# Designing a minibinder for a YozE SAM-like protein

The target is a YozE SAM-like domain-containing protein from Lysinibacillus.

Target sequence: MINWMSFYEFAITFRHDHIRKEHRGDYFHARNCDMMYHFANQMCRDKKFPSTCCHYLELKNYISDNYREDIVNGFELIWQKYKRAKELALDLAHKEALEHEELIKQ

Starting binder sequence: MRELREVARRTPPKLRELLERFVRDIERASRGEITLNEVDVLQAAYRFVASLVADPRDREIVLRYVRRLRSAVPPGNYSR

Predicted starting complex, target first:
Amino acid sequence: MINWMSFYEFAITFRHDHIRKEHRGDYFHARNCDMMYHFANQMCRDKKFPSTCCHYLELKNYISDNYREDIVNGFELIWQKYKRAKELALDLAHKEALEHEELIKQ
Amino acid sequence: MRELREVARRTPPKLRELLERFVRDIERASRGEITLNEVDVLQAAYRFVASLVADPRDREIVLRYVRRLRSAVPPGNYSR
């Protein structure tokens, strides 16, 4: 059984100063990191944030209704990373599950 | 990296394979084959893998390597 982290657990890792400062010398990367940093920090302070929700549209609607537009951009960047990371983890888990079933059938 | 390989040896075969892939991805990062933008994705995936490690001491070893993944990427163009 594979347990995957929630969006909240993933996004909160972007609140640390070293994320904001790490990507020197690349303007677009530094700008993206700055946006993610500010979203994560606002989300962390928001006691009403739906921390167990993993549905994009529900999260997007909440964030769009409650956060400034420049903060919403940080959410979109983190969501894309979350989606890619989840797809990678699920591909590995799925491949191993299929291999197990093949052995059982024999 | 010896330490991480030893954790992999101590784990069951399915999880061992995931940890061995992690070792290979760290090596790719150190060779400049992974951008810093891609590192965020890999850190999340391997933090999940670390959470599957039952022994707390081994799990902390894996998490240490997850945290260090950014440092393995050499200086240079890190954007996509």
């Amino acid at each position: 059984m594979i347990n995957w982290m929630s969006f909240y657990e993933f996004a909160i890792t972007f609140r640390h100063d070293h994320i904001r400062k790490e990507h020197r010398g690349d303007y677009f990367h530094a700008r993206n990191c700055d946006m993610m940093y500010h979203f994560a920090n606002q989300m962390c302070r928001d006691k009403k944030f739906p921390s167990t929700c993993c549905h994009y549209l529900e999260l997007k609607n909440y964030i769009s209704d409650n956060y400034r537009e420049d903060i919403v951009n940080g959410f979109e960047l983190i969501w894309q990373k979350y989606k890619r990371a989840k797809e990678l983890a699920l591909d590995l888990a799925h491949k191993e599950a299929l291999e197990h079933e093949e052995l059982i059938k024999q | 990296m010896r330490e991480l390989r030893e954790v992999a040896r101590r784990t069951p075969p399915k999880l061992r394979e995931l940890l061995e892939r992690f070792v290979r991805d760290i090596e790719r990062a150190s060779r400049g084959e992974i951008t810093l933008n891609e590192v965020d994705v890999l850190q999340a995936a391997y933090r999940f893998v670390a959470s599957l490690v039952a022994d707390p001491r081994d799990r902390e070893i894996v998490l240490r390597y997850v945290r260090r993944l950014r440092s393995a990427v050499p200086p240079g163009n890190y954007s996509r």

All structures and outcomes described here are computed predictions, not laboratory measurements.

## The binder's helices and tail

What comes of changing the binder's phenylalanine 48 to valine and arginine 80 to lysine?

Computed binding goes down. The third helix loses an aromatic ring while the tail keeps its charge. Neither this candidate nor the start can be placed reliably on the target, so contacts cannot explain the drop.

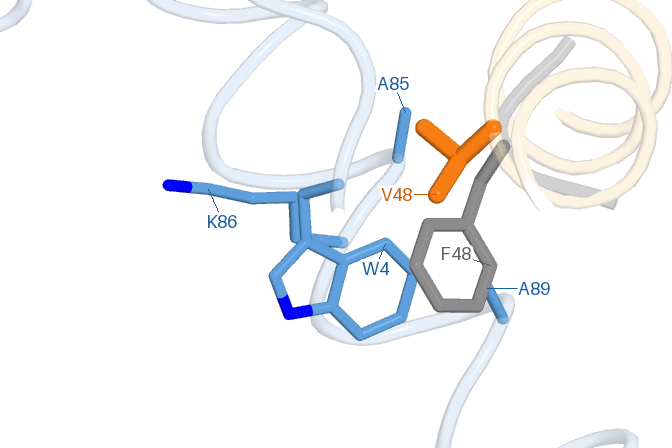
Phenylalanine 48 to valine, with the old side chain in gray, the new in orange, and target Trp4, Ala85, Lys86 and Ala89 in blue. Each close-up shows one of several predicted models, with close polar atoms joined by dashes; the description keeps to bonds found in a majority of the models.

How does the start respond to lysine 14 to glutamate and arginine 70 to glutamine?

It becomes a poorer predicted binder. The shift toward negative charge may matter, although the binding geometry is uncertain.

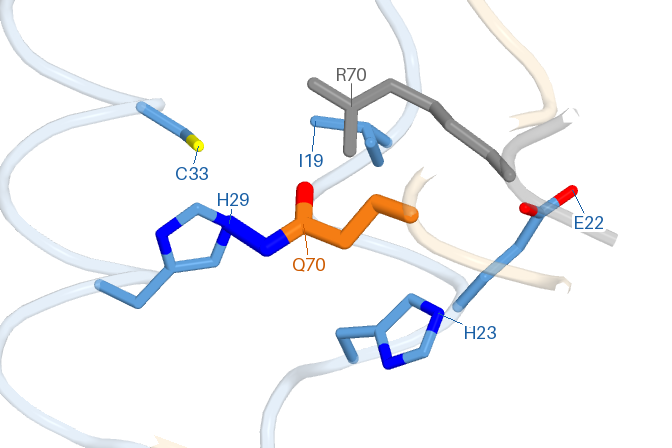
Arginine 70 to glutamine, with target Ile19, Glu22 and His23.

What about leucine 36 to glutamate with aspartate 40 to leucine?

The pair is predicted to be deleterious. A hydrophobic group and an acid trade places across one turn of the third helix, with no dependable contacts to interpret.

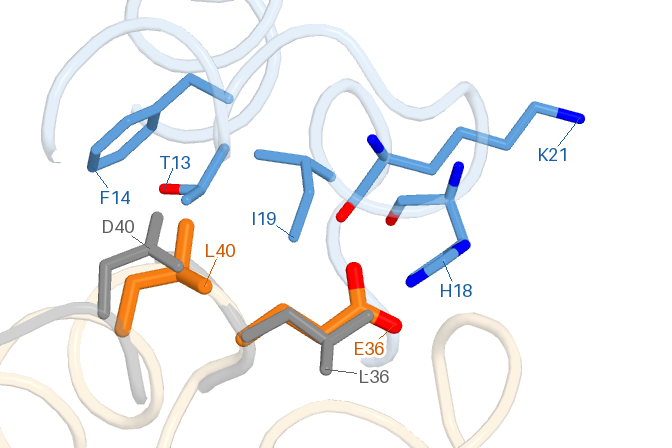
Leucine 36 to glutamate and aspartate 40 to leucine, with target Phe14, Ile19 and Lys21.

How do leucine 18 to tyrosine and asparagine 37 to histidine fare?

This candidate underperforms the start in silico. The second and third helices each gain a ring, which might be hard to accommodate, but their placement is unresolved.

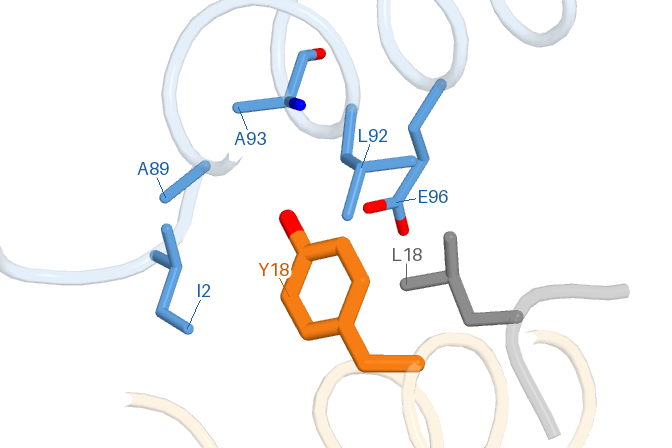
Leucine 18 to tyrosine, with target Ala89, Leu92 and Glu96.

What if lysine 14 to glutamate accompanies phenylalanine 48 to methionine?

Computed binding falls, again without a trustworthy pose. Either the charge reversal or the exchange of a rigid ring for a flexible chain could be responsible.

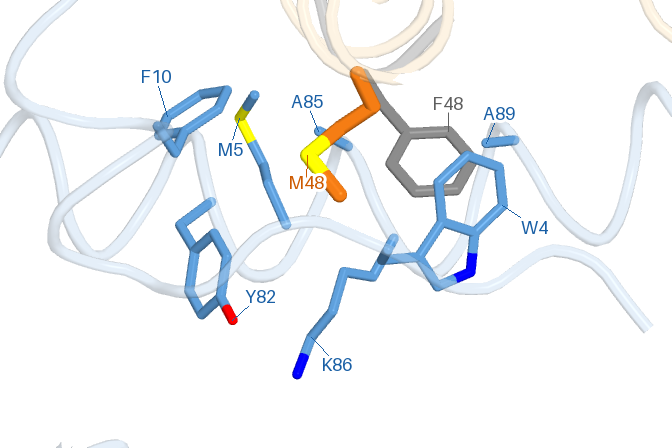
Phenylalanine 48 to methionine, with target Trp4, Met5 and Phe10.

What follows from arginine 21 to glutamate and asparagine 37 to histidine?

These replacements are predicted to destabilize the complex, whose arrangement stays unclear. Both candidates carrying His37 trail the start, but neither tests it alone.

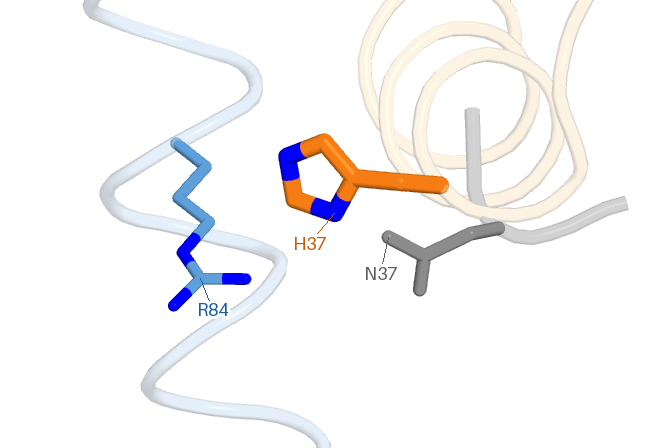
Asparagine 37 to histidine, with target Arg84.

## The third helix and its surroundings

What is the effect of aspartate 40 to methionine with serine 79 to tyrosine?

The result is a poorer predicted binder than the start. Small polar side chains in the third helix and tail become larger and greasier, with no reliable structure to show the consequences.

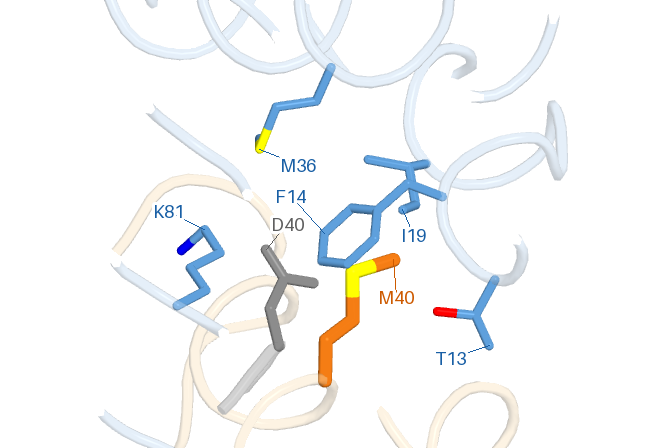
Aspartate 40 to methionine, with target Phe14, Ile19 and Lys81.

And asparagine 37 to glutamate with phenylalanine 48 to isoleucine?

The candidate underperforms in silico. Its contacts are uncertain, though branched isoleucine may be a poor substitute for a flat ring.

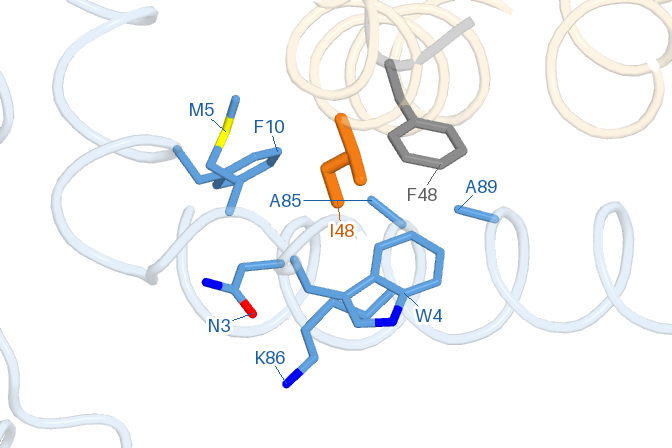
Phenylalanine 48 to isoleucine, with target Trp4, Phe10 and Ala89.

What do arginine 21 to proline and aspartate 40 to methionine bring?

Computed binding declines. Proline may distort the binder's second helix, an inference from general chemistry because no credible pose emerges.

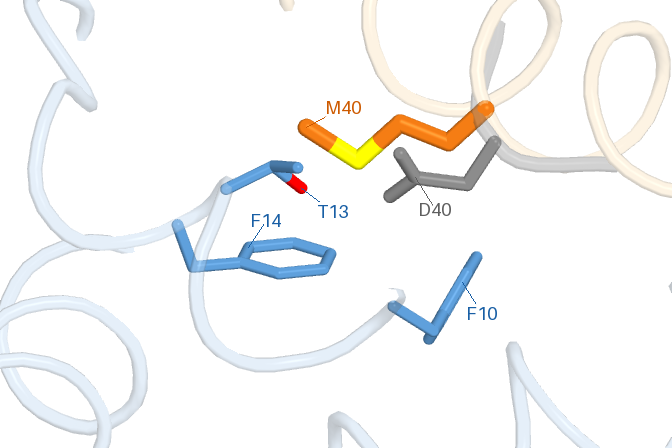
Aspartate 40 to methionine, with target Phe10, Thr13 and Phe14.

How does aspartate 40 to phenylalanine combine with arginine 70 to histidine?

The combination is predicted to be deleterious. The third helix loses an acid and the fourth a dependable positive charge, but the docking is too uncertain to tell which matters.

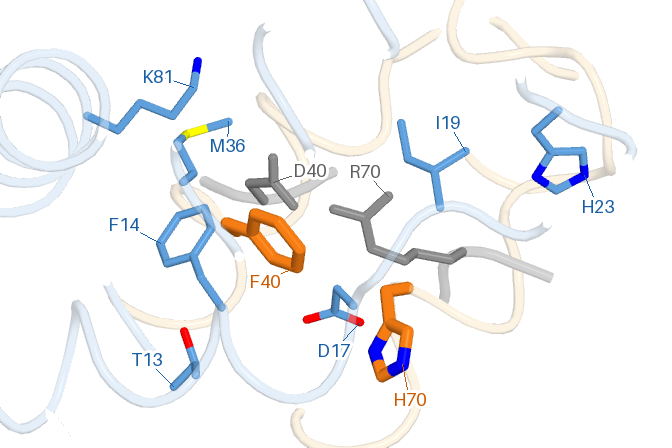
Aspartate 40 to phenylalanine and arginine 70 to histidine, with target Phe14, His23 and Lys81.

What happens with aspartate 40 to tyrosine and alanine 44 to tryptophan?

They are predicted to destabilize the complex. Two large rings a turn apart could crowd this face of the third helix, though no settled pose confirms it.

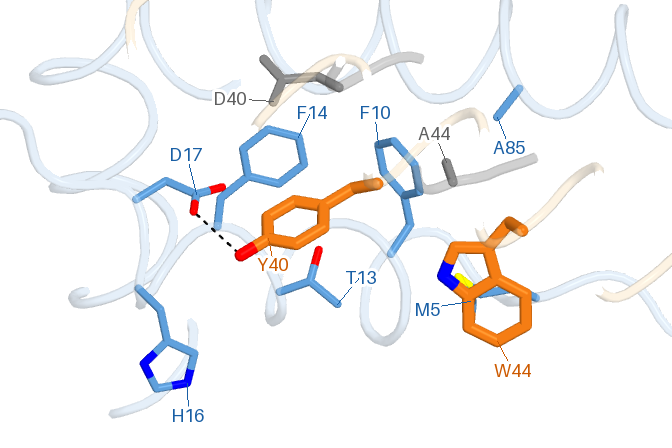
Aspartate 40 to tyrosine and alanine 44 to tryptophan, with target Met5, Phe10 and Phe14.

Where does phenylalanine 48 to valine lead alongside serine 79 to arginine?

Computed binding goes down, leaving the start as the best design so far. Contacts remain unresolved, but every candidate lacking Phe48 falls behind, which suggests that its ring is useful.

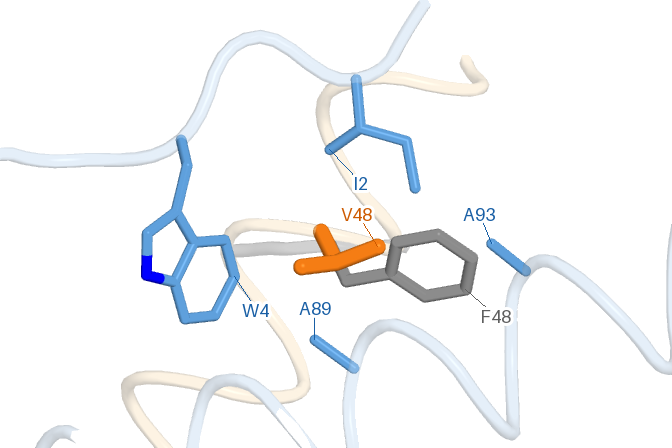
Phenylalanine 48 to valine, with target Ile2, Trp4 and Ala89.

What comes of lysine 14 to arginine and leucine 18 to alanine?

Computed binding goes up sharply, and both replacements carry forward. The binder now adopts a well-defined pose, with Arg14 against target Glu96 and Ala18 against target Leu92. Arginine suits an acidic neighbour, while small alanine may let the second helix settle closer than leucine or tyrosine allows. This candidate does not separate the two contributions.

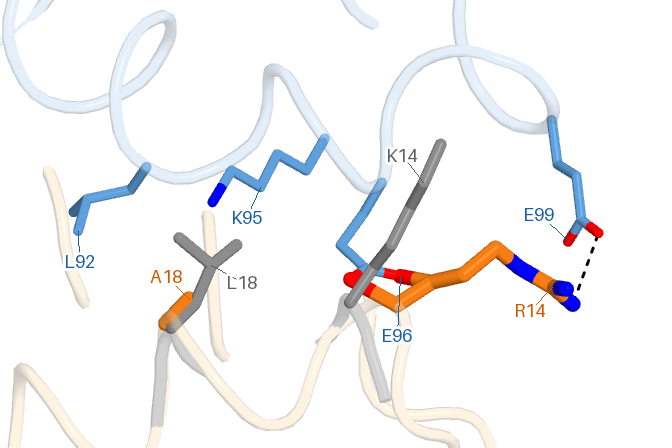
Lysine 14 to arginine and leucine 18 to alanine, with target Leu92, Lys95 and Glu96.

How does that design respond to glutamate 17 to aspartate and leucine 42 to tyrosine?

It is a better predicted binder and becomes the best design so far. Binder Leu42 only grazes target Leu88, whereas Tyr42 rests against it. The shorter Asp17 loses the salt bridge that Glu17 makes with target Lys95 and has no lasting contact. Elsewhere, binder Leu36 gains contact with target Glu22. The added packing plausibly outweighs the lost charge pair, though neither replacement is tested alone.

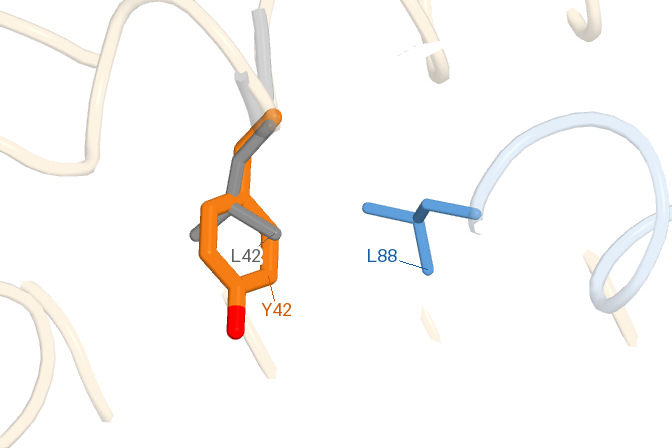
Leucine 42 to tyrosine, with target Leu88.

## Around target His29, Lys81 and Glu96

What do arginine 14 to asparagine and asparagine 37 to aspartate change?

The pair is predicted to be neutral and is not kept. Binder Arg14 lies against target Glu96 and forms a salt bridge in the best design so far, whereas Asn14 offers a hydrogen bond. Binder Asp37 keeps the backbone hydrogen bond to target Lys81, turns the other hydrogen bond into a salt bridge, and meets target His29. One charge pair may compensate for the other.

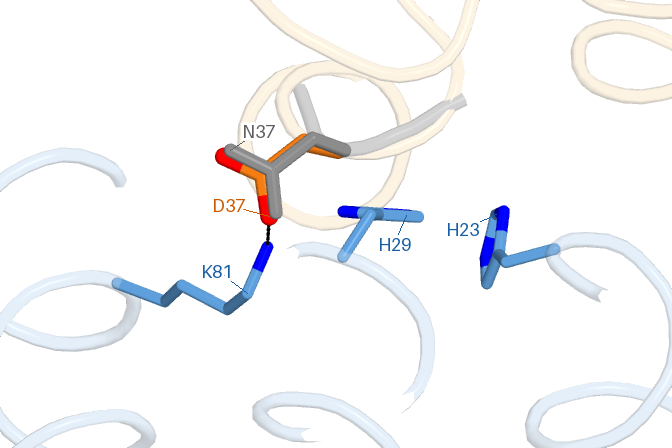
Asparagine 37 to aspartate, with target His23, His29 and Lys81.

What about threonine 35 to serine and tyrosine 78 to phenylalanine, both in binder loops?

Computed binding stays about level, and neither is adopted. Position 35 has no persistent target contact either way. Binder Phe78 loses tyrosine's contact with target Gly25, including a hydrogen bond to its backbone. It stays against target His23, Asp26 and His29, reaches Glu22 and adds a backbone hydrogen bond to His29, so the hydroxyl appears dispensable. Elsewhere, binder Phe48 gains contact with target Leu103, while binder Asn37 loses a hydrogen bond to target Lys81.

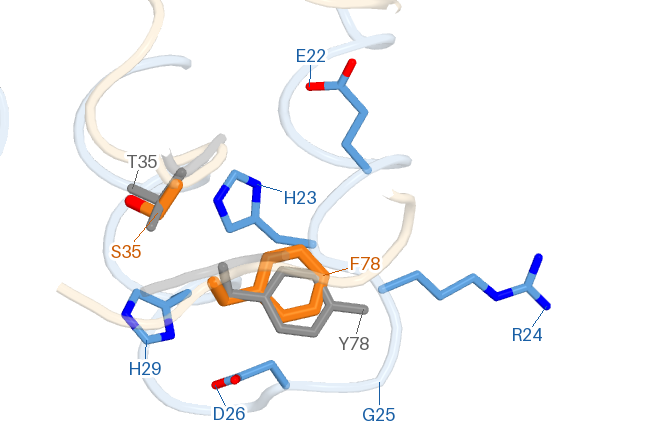
Threonine 35 to serine and tyrosine 78 to phenylalanine, with target His23, Gly25, Asp26 and His29.

How do arginine 14 to histidine and leucine 36 to histidine fare?

The candidate roughly matches the best design so far in silico and is set aside. Binder His14 touches target Glu96 without the salt bridge, and binder His36 merely brushes target His29, giving up leucine's contacts with Glu22 and His23. A new salt bridge from binder Asp17 to target Lys95 and a hydrogen bond from binder Ser79 to target Asp26 may offset these losses.

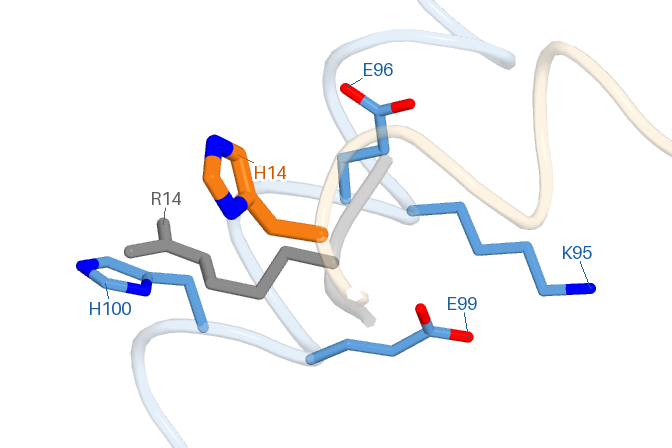
Arginine 14 to histidine, with target Lys95, Glu96 and His100.

What results from valine 41 to tyrosine and arginine 70 to leucine?

Computed binding drops steeply, so neither is kept, and the pose is no longer reliable. Binder Val41 nestles among target Lys81, Arg84 and Ala85, where tyrosine may not fit. Leucine also cannot reproduce the salt bridge from binder Arg70 to target Glu22. Either change, or both, could account for the drop.

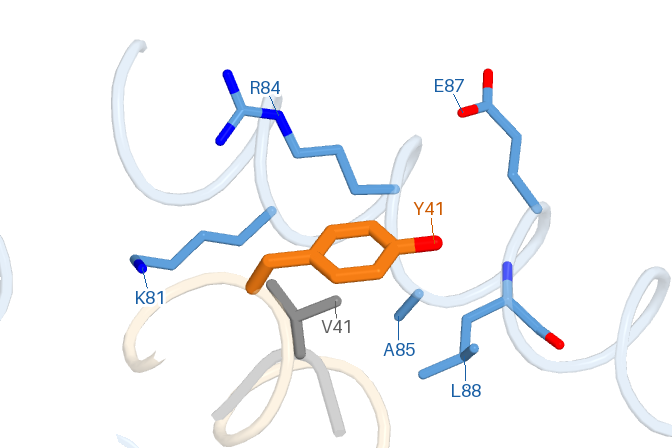
Valine 41 to tyrosine, with target Lys81, Arg84 and Ala85.

## The whole interface

The best design overall is a far better predicted binder than the start. It carries lysine 14 to arginine, glutamate 17 to aspartate, leucine 18 to alanine and leucine 42 to tyrosine.

Final binder sequence: MRELREVARRTPPRLRDALERFVRDIERASRGEITLNEVDVYQAAYRFVASLVADPRDREIVLRYVRRLRSAVPPGNYSR

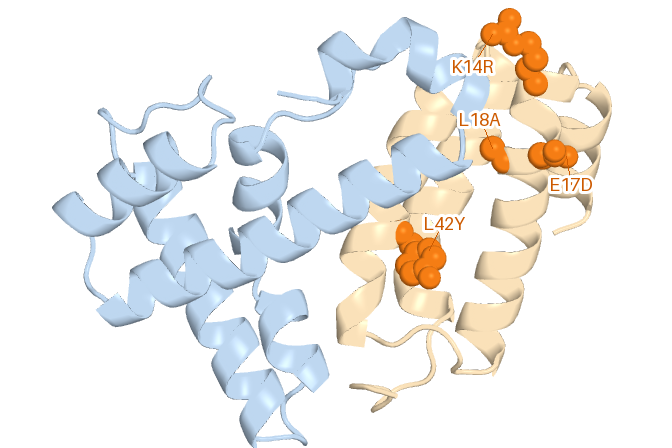
The final complex, with the target in pale blue, the binder in pale orange and side chains that differ from the start as orange spheres.

What does this target want from a binder?

The predictions favor a largely hydrophobic face on the third helix. Binder Phe48 sets a ring against target Trp4, Ala89 and Ile104, while binder Tyr42 and Tyr46 cover target Leu88 and Leu92, respectively. Compact side chains complete the surface: binder Val41, Ala44 and Ala45, joined by Ala18 from the second helix.

Around this face, the predictions favor complementary charges, pairing binder Arg14, Arg21, Asp40 and Arg70 with target Glu96, Asp91, Lys81 and Glu22, respectively. In the combinations tried, binder position 14 also accepts asparagine or histidine, position 37 accepts aspartate, and position 78 takes either tyrosine or phenylalanine.

Because replacements come in pairs, what to avoid is an inference. The predictions argue against large rings at binder positions 18, 41 and 44, acids at 14 and 21, proline in the second helix, hydrophobic substitutes for Asp40, and the loss of Phe48 or Arg70.